Designing an antibody against a Paenibacillus larvae fibronectin type III protein

The starting design is an antibody Fv, a heavy and a light variable domain, set against a fibronectin type III domain-containing protein from Paenibacillus larvae. The structures and outcomes here are all model predictions, so experiments might show something different.

The target, possibly one domain of the full protein: MTLKWTPYDFDEKQVEPNYNVYRDGVIAKGVHKPFTTIESLQPNTEYAFKVSAADDNWGDLQFSDEIKVKTK

The starting design: VH: EVQLVESGGGVVQPGGSLRLSCAASGFTFSDYYMSWIRQAPGKGLEWVSGISRSGYITYYRDSVKGRFTISRDNSRKTLYLQMNSLRAEDTAVYYCARDLENSGLPTALGYWGQGTTVTVSS VL: DIVMTQTPLSLPVTPGEPASISCRSNQDDVVFLWGNSVEWYLQKPGQSPRLLIYKTSNRASGVPDRFSGSGAGTDFTLRISRVEAEDVGVYYCMQEVAGIYTFGQGTKVDIK

Here is the predicted structure of the unmutated complex.
């Protein structure tokens, strides 16, 4: 499953873009790009996803809306 | 009072170039995303390009990607659009717009200039 | 690519009556939004566009309360509760997805 979002305009002092990807309220992974692939999902299962822009210490700066997605 | 004044429009032959400018005043220019929007004669609005507050992130509609370059000079409070390899379908009034909110993300197009006219004809 | 489809494209109205404009997005990919991003703009004859509604339902400053926006998912509506002669012009919806802004085709509102 491919997730994508609008790139965040980080402070110029930030070393690189960081995003926390949440699945069902828990961090699933951190990424540097405004997209990711989530693998090993159960079929016919609803998941809640959201992302945050994160600082250089991976602290959340701003959250997206949460979306609910049902796998096939 | 937020003011946006576009300039640099004109008549140019196909394949030519123009550089549009948008002079901004009445707000902290570096705090806001900016966009260019165009409107061909008798047609609807078409967003062309956008740029983040610092200028690090730029966006283009596909039909202008590789031909147009958006940029900003925050010290001069000016937004630019360099248009190369112009085509007849680029003929339009070009508007400068500022985002509504100071945000790390694109927001609504809150404020618009009066437009500058670009005509591409032989 | 996102396509925003407005209906109707032409809307003759009688002053004092309500009017509605629909906007539909064809977005079918899983894309996170940092918030609702459907906006409505009015371009009166001979003028630049102006923002009416942002984040689906919020009126911009100076917009009369006869204008309201609603919607969810892919379907959005602008409603004018009582049309006035000054409301003539072309109305556009817009959505931002992944940094790309896409306008609808426009709805021309005019007096019958």
């Amino acid at each position: 499953m491919t997730l994508k979002w609008t790139p965040y305009d980080f402070d110029e002092k930030q070393v690189e873009p960081n995003y926390n990807v949440y699945r069902d309220g828990v961090i699933a992974k951190g990424v540097h790009k405004p997209f990711t692939t989530i693998e090993s999902l159960q079929p016919n299962t609803e998941y809640a996803f959201k992302v945050s822009a994160a600082d250089d210490n991976w602290g959340d700066l701003q959250f997206s809306d949460e979306i609910k997605v049902k796998t096939k | 009072e937020v003011q946006l004044v576009e300039s640099g429009g004109g008549v140019v032959q196909p394949g030519g170039s123009l550089r549009l400018s948008c002079a901004a005043s009445g707000f902290t220019f570096s705090d806001y995303y900016m966009s260019w929007i165009r409107q061909a004669p008798g047609k609807g609005l078409e967003w062309v390009s956008g740029i983040s507050r610092s200028g690090y992130i730029t966006y283009y509609r596909d039909s202008v990607k590789g031909r147009f370059t958006i940029s900003r000079d925050n010290s001069r409070k000016t937004l630019y659009l360099q248009m190369n390899s112009l085509r007849a379908e680029d003929t339009a009034v070009y508007y400068c717009a500022r985002d509504l909110e100071n945000s790390g993300l694109p927001t609504a197009l809150g404020y618009w200039g009066q437009g500058t006219t670009v005509t591409v004809s032989s | 690519d996102i396509v925003m489809t407005q209906t109707p494209l032409s809307l003759p109205v009688t002053p004092g009556e309500p009017a509605s404009i629909s906007c539909r997005s064809n977005q079918d990919d899983v894309v996170f939004l940092w918030g609702n991003s459907v906006e409505w703009y009015l371009q009166k004859p001979g003028q630049s566009p102006r923002l009416l509604i942002y984040k689906t339902s919020n009126r911009a400053s100076g917009v009369p309360d006869r204008f309201s926006g609603s919607g969810a998912g892919t379907d959005f509506t602008l409603r004018i509760s009582r049309v006035e002669a000054e409301d003539v012009g072309v109305y556009y919806c817009m959505q931002e997805v992944a940094g790309i802004y896409t306008f609808g085709q426009g709805t021309k509102v005019d007096i019958k």

Numbering runs sequentially along each chain, with no antibody scheme. Binder residues are marked heavy or light, and all other numbered residues belong to the target.

The heavy chain gathers around the target loop running from Thr6 to Asp9. Heavy Arg53 forms a salt bridge with Asp9, heavy Gly104 bonds to it backbone to backbone, and heavy Leu105 rests on Thr6 and Tyr8. The first light-chain binding loop lies along the target's strands, where light Phe32 and light Trp34 meet a largely hydrophobic patch around Trp5 and Val51. The third light-chain loop hydrogen-bonds to Thr6.

1. What does light F32M + G99L do to the interaction with the target? Nothing notable is predicted, and the starting design remains the running best. Light Phe32 contacts Leu3, Trp5, Phe49, Lys50, Val51 and Ile67, whereas methionine touches only Lys4. Light Leu99 trades a backbone hydrogen bond to Thr6 for packing on Thr6 and Pro7. Light Val31 picks up contacts with Met1, Thr2 and Leu3, which may offset the losses.

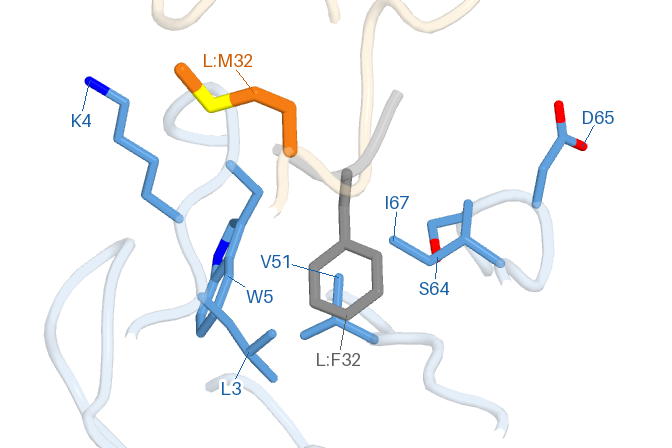
Light F32M near target Leu3, Lys4, Trp5 and Val51, with the old side chain gray, the new one orange and target residues blue. Throughout, dashed lines are the polar contacts of just the one model drawn; only those that persist from model to model count as bonds in the text.

2. Is light G99Y bad news for binding? Yes, the prediction is plainly worse, and the change is dropped. Light Gly99 offers a backbone hydrogen bond to Thr6, and a bulky ring may not fit where there was no side chain. The model cannot place this variant reliably, so that explanation is tentative.

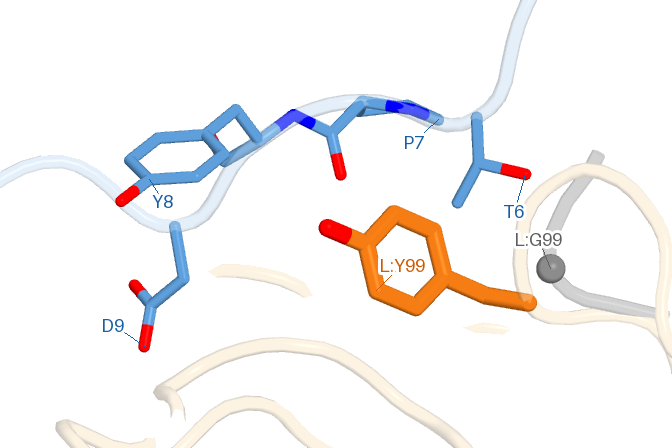
Light G99Y, laid onto the earlier design's pose, beside target Thr6, Pro7, Tyr8 and Asp9.

3. Is the heavy G104H variant a weaker or stronger partner for the target? Much stronger, the model predicts, and it becomes the running best. Histidine keeps the glycine's backbone bond with Asp9, adds another hydrogen bond to the Asp9 backbone, and packs against Tyr8. A ring that is both aromatic and polar probably suits this spot, where a tyrosine lies next to available backbone groups.

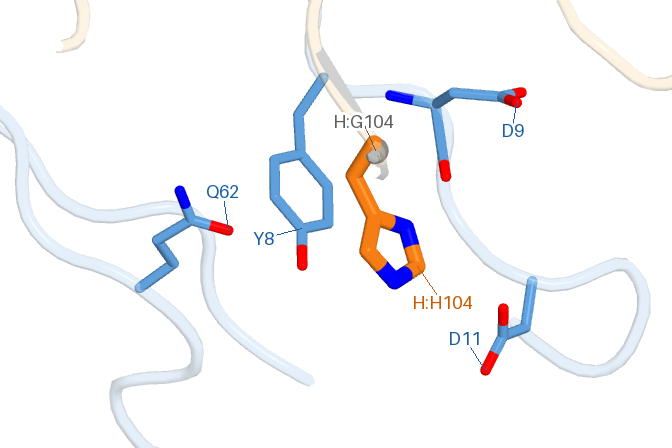
Heavy G104H with target Tyr8, Asp9, Asp11 and Gln62.

4. Does light V31I + G99L leave binding intact? No, it impairs predicted binding, and neither change is kept. In the running best, light Val31 only grazes Lys4 and Ile67. Isoleucine packs on Met1, Leu3, Ile67 and Val69 and makes backbone bonds with Thr2 and Lys4. However, light Leu99 again replaces the bond to Thr6 with packing, and heavy Tyr59 loses Pro7. Those losses may outweigh the gains, though the two changes cannot be judged separately.

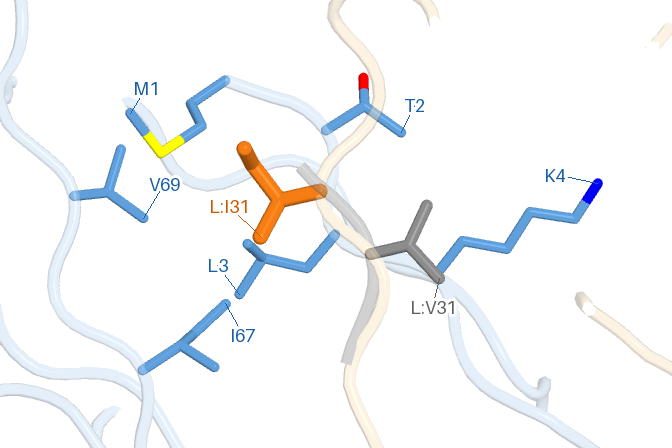
Light V31I among target Met1, Thr2, Leu3, Lys4, Ile67 and Val69.

5. In what direction, if any, would heavy Y59H move binding? The prediction stays put, as does the running best. Tyrosine and histidine both pack on Pro7. Flat rings sit well against proline, and the smaller one seems to be enough.

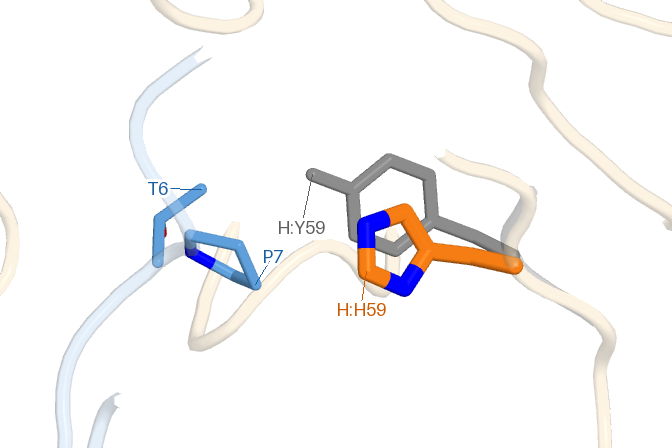
Heavy Y59H next to target Thr6 and Pro7.

6. What does light L33A do to the interaction? It is expected to hold much as before, and the change is not adopted. Both leucine and alanine only skim Ser64 and Asp65, while light Phe32 gains a contact with Ser64. The leucine side chain apparently contributes little in this pose.

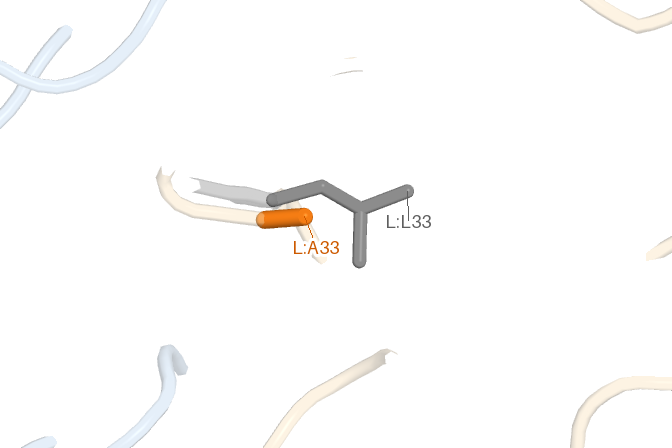
Light L33A, with no target residue close enough to be drawn.

7. Is light W34F bad news for binding? It is neither good nor bad in the model, so the tryptophan stays. Phenylalanine retains packing on Trp5, Val51, Phe63 and Ser64. It gives up Thr6, Ser52, Ala53 and Gln62, along with a hydrogen bond to the Thr6 backbone. This suggests that the central hydrophobic contacts matter more than the tryptophan's extra reach.

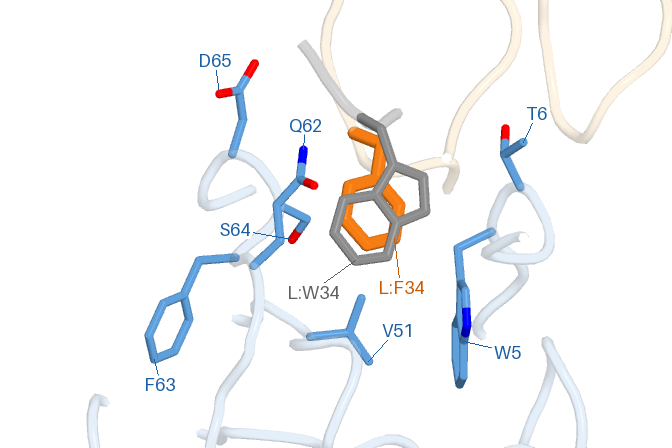
Light W34F against target Trp5, Thr6, Val51, Phe63 and Ser64.

8. Is the heavy L105R variant a weaker or stronger partner? It is predicted to be far weaker and is discarded. Leucine packs on Thr6 and Tyr8, but arginine keeps only Thr6. Light Trp34 also loses Thr6 and heavy Ile57 loses Asp9, although the light chain gains contacts with Met1 and Leu3. The likely problem is a positive charge entering an uncharged spot without a salt bridge to compensate.

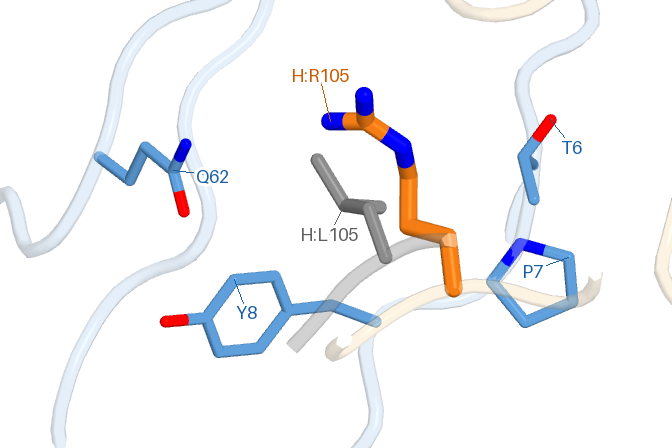
Heavy L105R near target Thr6, Pro7, Tyr8 and Gln62.

9. Does heavy H104N + L105F leave binding intact? No, computed binding falls sharply, and the pair is set aside. Heavy Asn104 still touches Tyr8 and bonds backbone to backbone with Asp9, but lacks the histidine's additional hydrogen bond. Heavy Phe105 keeps the leucine's contacts and adds Gln62. Heavy Arg53 loses its bond to the Asp9 backbone, and heavy Ile57 loses its Asp9 contact. A looser hold on Asp9 is a plausible cause, but neither change is tested alone.

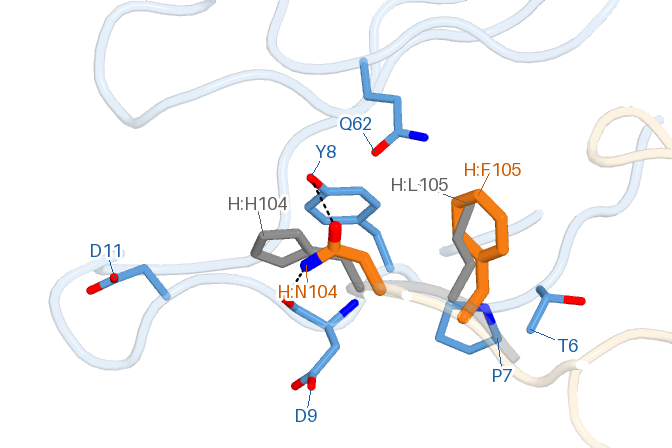
Heavy H104N + L105F around target Thr6, Tyr8, Asp9 and Gln62.

10. In what direction, if any, would light G99T move binding? Downward, according to the model, so the glycine stays. Threonine packs on Pro7 but gives up the backbone hydrogen bond to Thr6, as leucine does. Glycine may allow a backbone shape or a close approach that larger residues hinder.

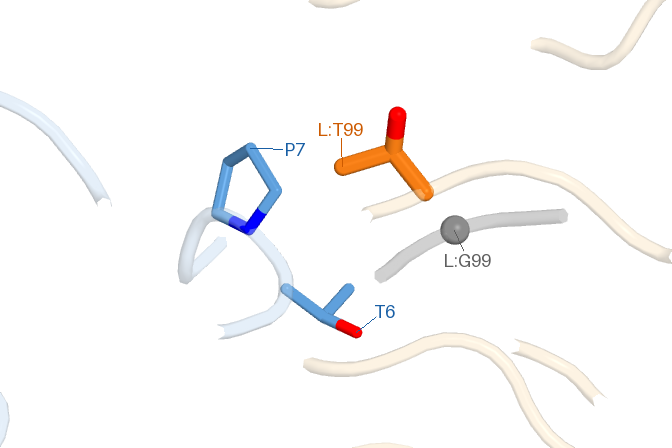
Light G99T beside target Thr6 and Pro7.

11. What does heavy S54N + light L33I do to the interaction? The model sees little difference, and the running best stands. Heavy Asn54 hydrogen-bonds to Asp9, which the serine only brushes in the running best. Light Ile33 reaches Leu3, Trp5, Lys50, Val51, Ser64 and Ile67, well beyond the leucine's glancing contacts, and heavy Tyr56 engages Glu12. The contacts do not explain why all this brings no gain.

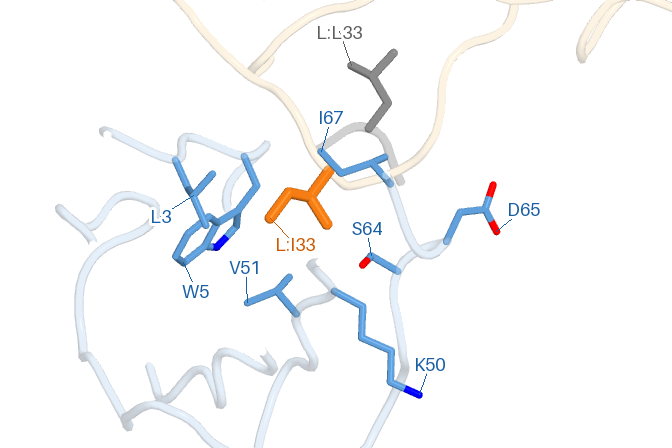
Light L33I with target Leu3, Trp5, Lys50, Val51, Ser64 and Ile67.

12. Is heavy S52V bad news for binding? Yes, predicted binding declines, and the serine is retained. Both residues pack on Asp9, but with valine present, heavy Ile57 loses its own contact there. A branched, nonpolar side chain may crowd the charged aspartate where a small polar one fits.

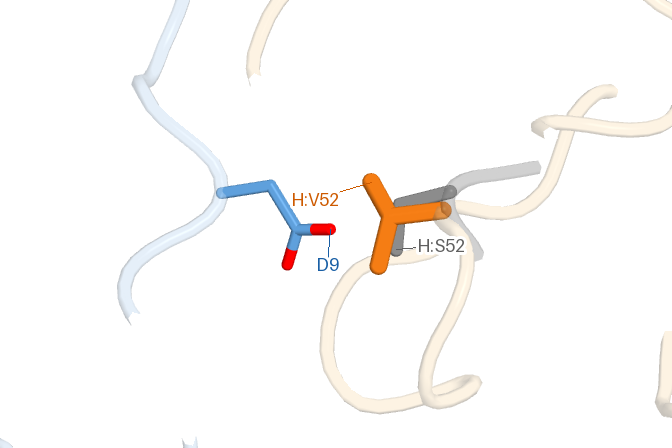
Heavy S52V beside target Asp9.

13. Is the light A98T variant a weaker or stronger partner? Stronger, by prediction, and it takes over as the running best, with heavy G104H carried along. Threonine preserves the alanine's backbone hydrogen bond to Thr6 and adds packing on Lys4 and Trp5. The modestly larger side chain seems to fill spare room without disturbing that bond.

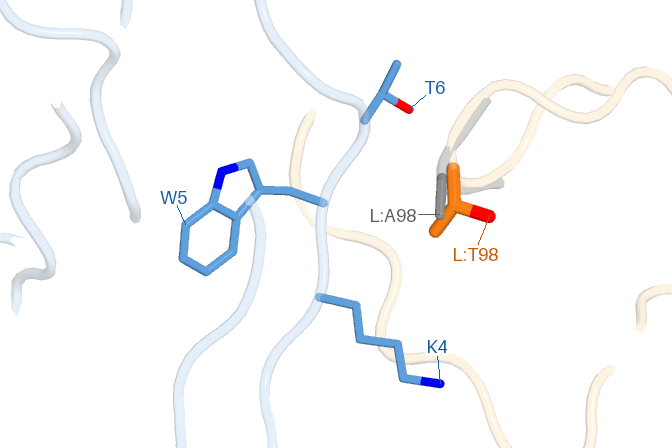
Light A98T against target Lys4, Trp5 and Thr6.

14. Does light V30A + F32L leave binding intact? Yes, and it improves predicted binding, so both changes join the running best. Going into this variant, light Val30 has no lasting contact, and light Phe32 has drifted from its starting position and only grazes Ile67. Light Leu32 occupies the patch of Leu3, Trp5, Phe49, Lys50, Val51 and Ile67, and both new residues form backbone bonds with Lys4. Smaller side chains may let the loop settle along the target strand, though the credit belongs to the pair.

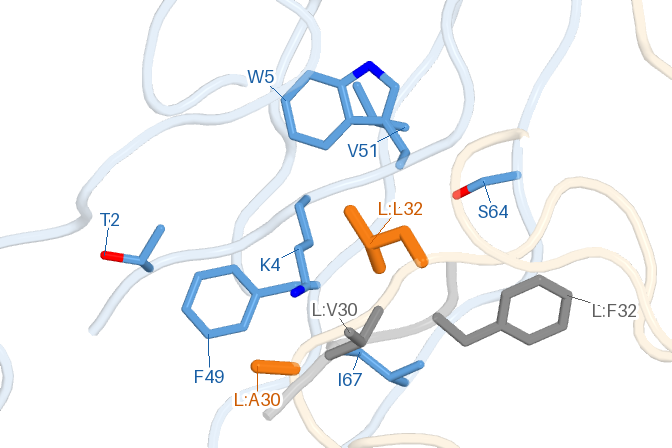
Light V30A + F32L near target Lys4, Trp5, Phe49, Val51 and Ile67.

15. In what direction, if any, would heavy Y33M move binding? In neither, the model suggests, and the change is not carried forward. Tyrosine packs on Asp9, while methionine makes no consistent contact with the target. That packing is probably dispensable while other heavy-chain residues surround Asp9.

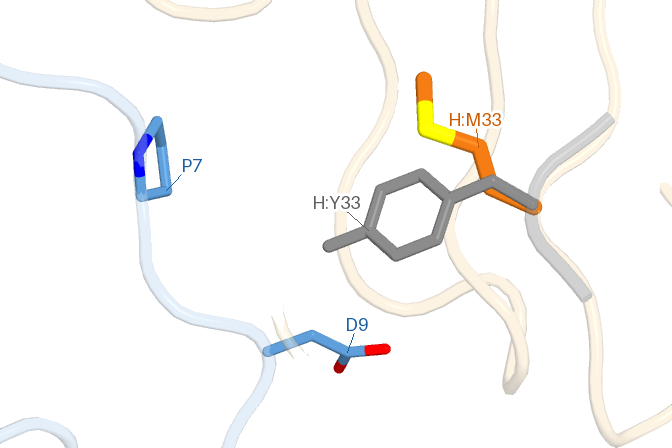
Heavy Y33M near target Pro7 and Asp9.

16. What does heavy L105Y do to the interaction? It holds about level in the prediction, so the leucine remains. Tyrosine gives up Thr6 and Tyr8 and just brushes Gln62. Light Trp34 shifts a contact from Thr6 to Tyr8, and light Asn36 loses a hydrogen bond to Asp65. Since these losses are tolerated, arginine's earlier penalty more likely reflects its charge than lost packing alone.

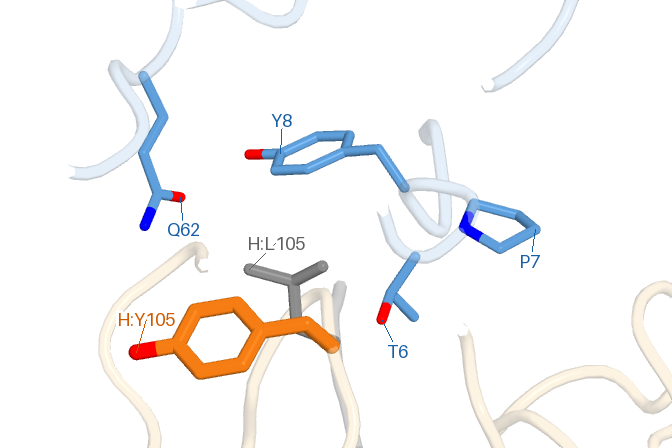
Heavy L105Y with target Thr6, Pro7, Tyr8 and Gln62.

17. Is light L32E bad news for binding? Yes, the expected loss is large, and the change is rejected. Glutamate withdraws from the leucine's hydrophobic patch, only skimming Lys4, Trp5, Thr6 and Ile67. The backbone bonds from light Ala30 and light position 32 to Lys4 disappear, as does that from light Leu33 to Asp65. A new salt bridge between light Asp28 and Lys4 does not make up for them. Burying a carboxylate here is probably so costly that the loop rearranges.

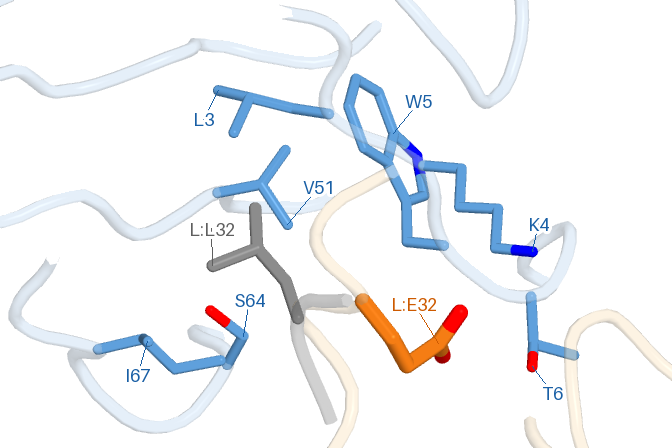
Light L32E near target Leu3, Lys4, Trp5, Val51 and Ile67.

The overall best comes from variant 14 and carries heavy G104H with light V30A + F32L + A98T. It is predicted to bind far better than the starting design, and its interface is modelled with confidence.

The final design: VH: EVQLVESGGGVVQPGGSLRLSCAASGFTFSDYYMSWIRQAPGKGLEWVSGISRSGYITYYRDSVKGRFTISRDNSRKTLYLQMNSLRAEDTAVYYCARDLENSHLPTALGYWGQGTTVTVSS VL: DIVMTQTPLSLPVTPGEPASISCRSNQDDAVLLWGNSVEWYLQKPGQSPRLLIYKTSNRASGVPDRFSGSGAGTDFTLRISRVEAEDVGVYYCMQEVTGIYTFGQGTKVDIK

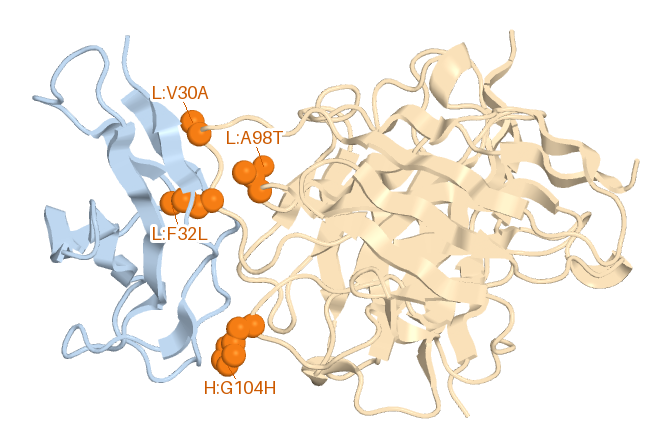
The whole final complex, with the target pale blue, the binder pale orange and side chains that differ from the start as orange spheres.

At the target's Tyr8 and Asp9, the predictions favor histidine at heavy 104, which both packs and hydrogen-bonds, and a small polar serine over valine at heavy 52. Heavy Arg53 supplies the salt bridge to Asp9, though it is never varied. Heavy 105 accepts uncharged leucine or tyrosine, while arginine is best avoided.

On the patch around Trp5 and Val51, the predictions favor a hydrophobic residue at light 32, with leucine paired with alanine at light 30 faring best and glutamate faring very poorly. Either tryptophan or phenylalanine serves at light 34. Beside Thr6, they favor threonine at light 98 and glycine at light 99, which together keep their backbone hydrogen bonds.

Heavy 33, heavy 59 and light 33 tolerate the substitutions tried. Extra contacts alone do not reliably improve a prediction. The favored designs add packing while preserving the bonds to Lys4, Thr6 and Asp9, and keep charge out of the hydrophobic patch.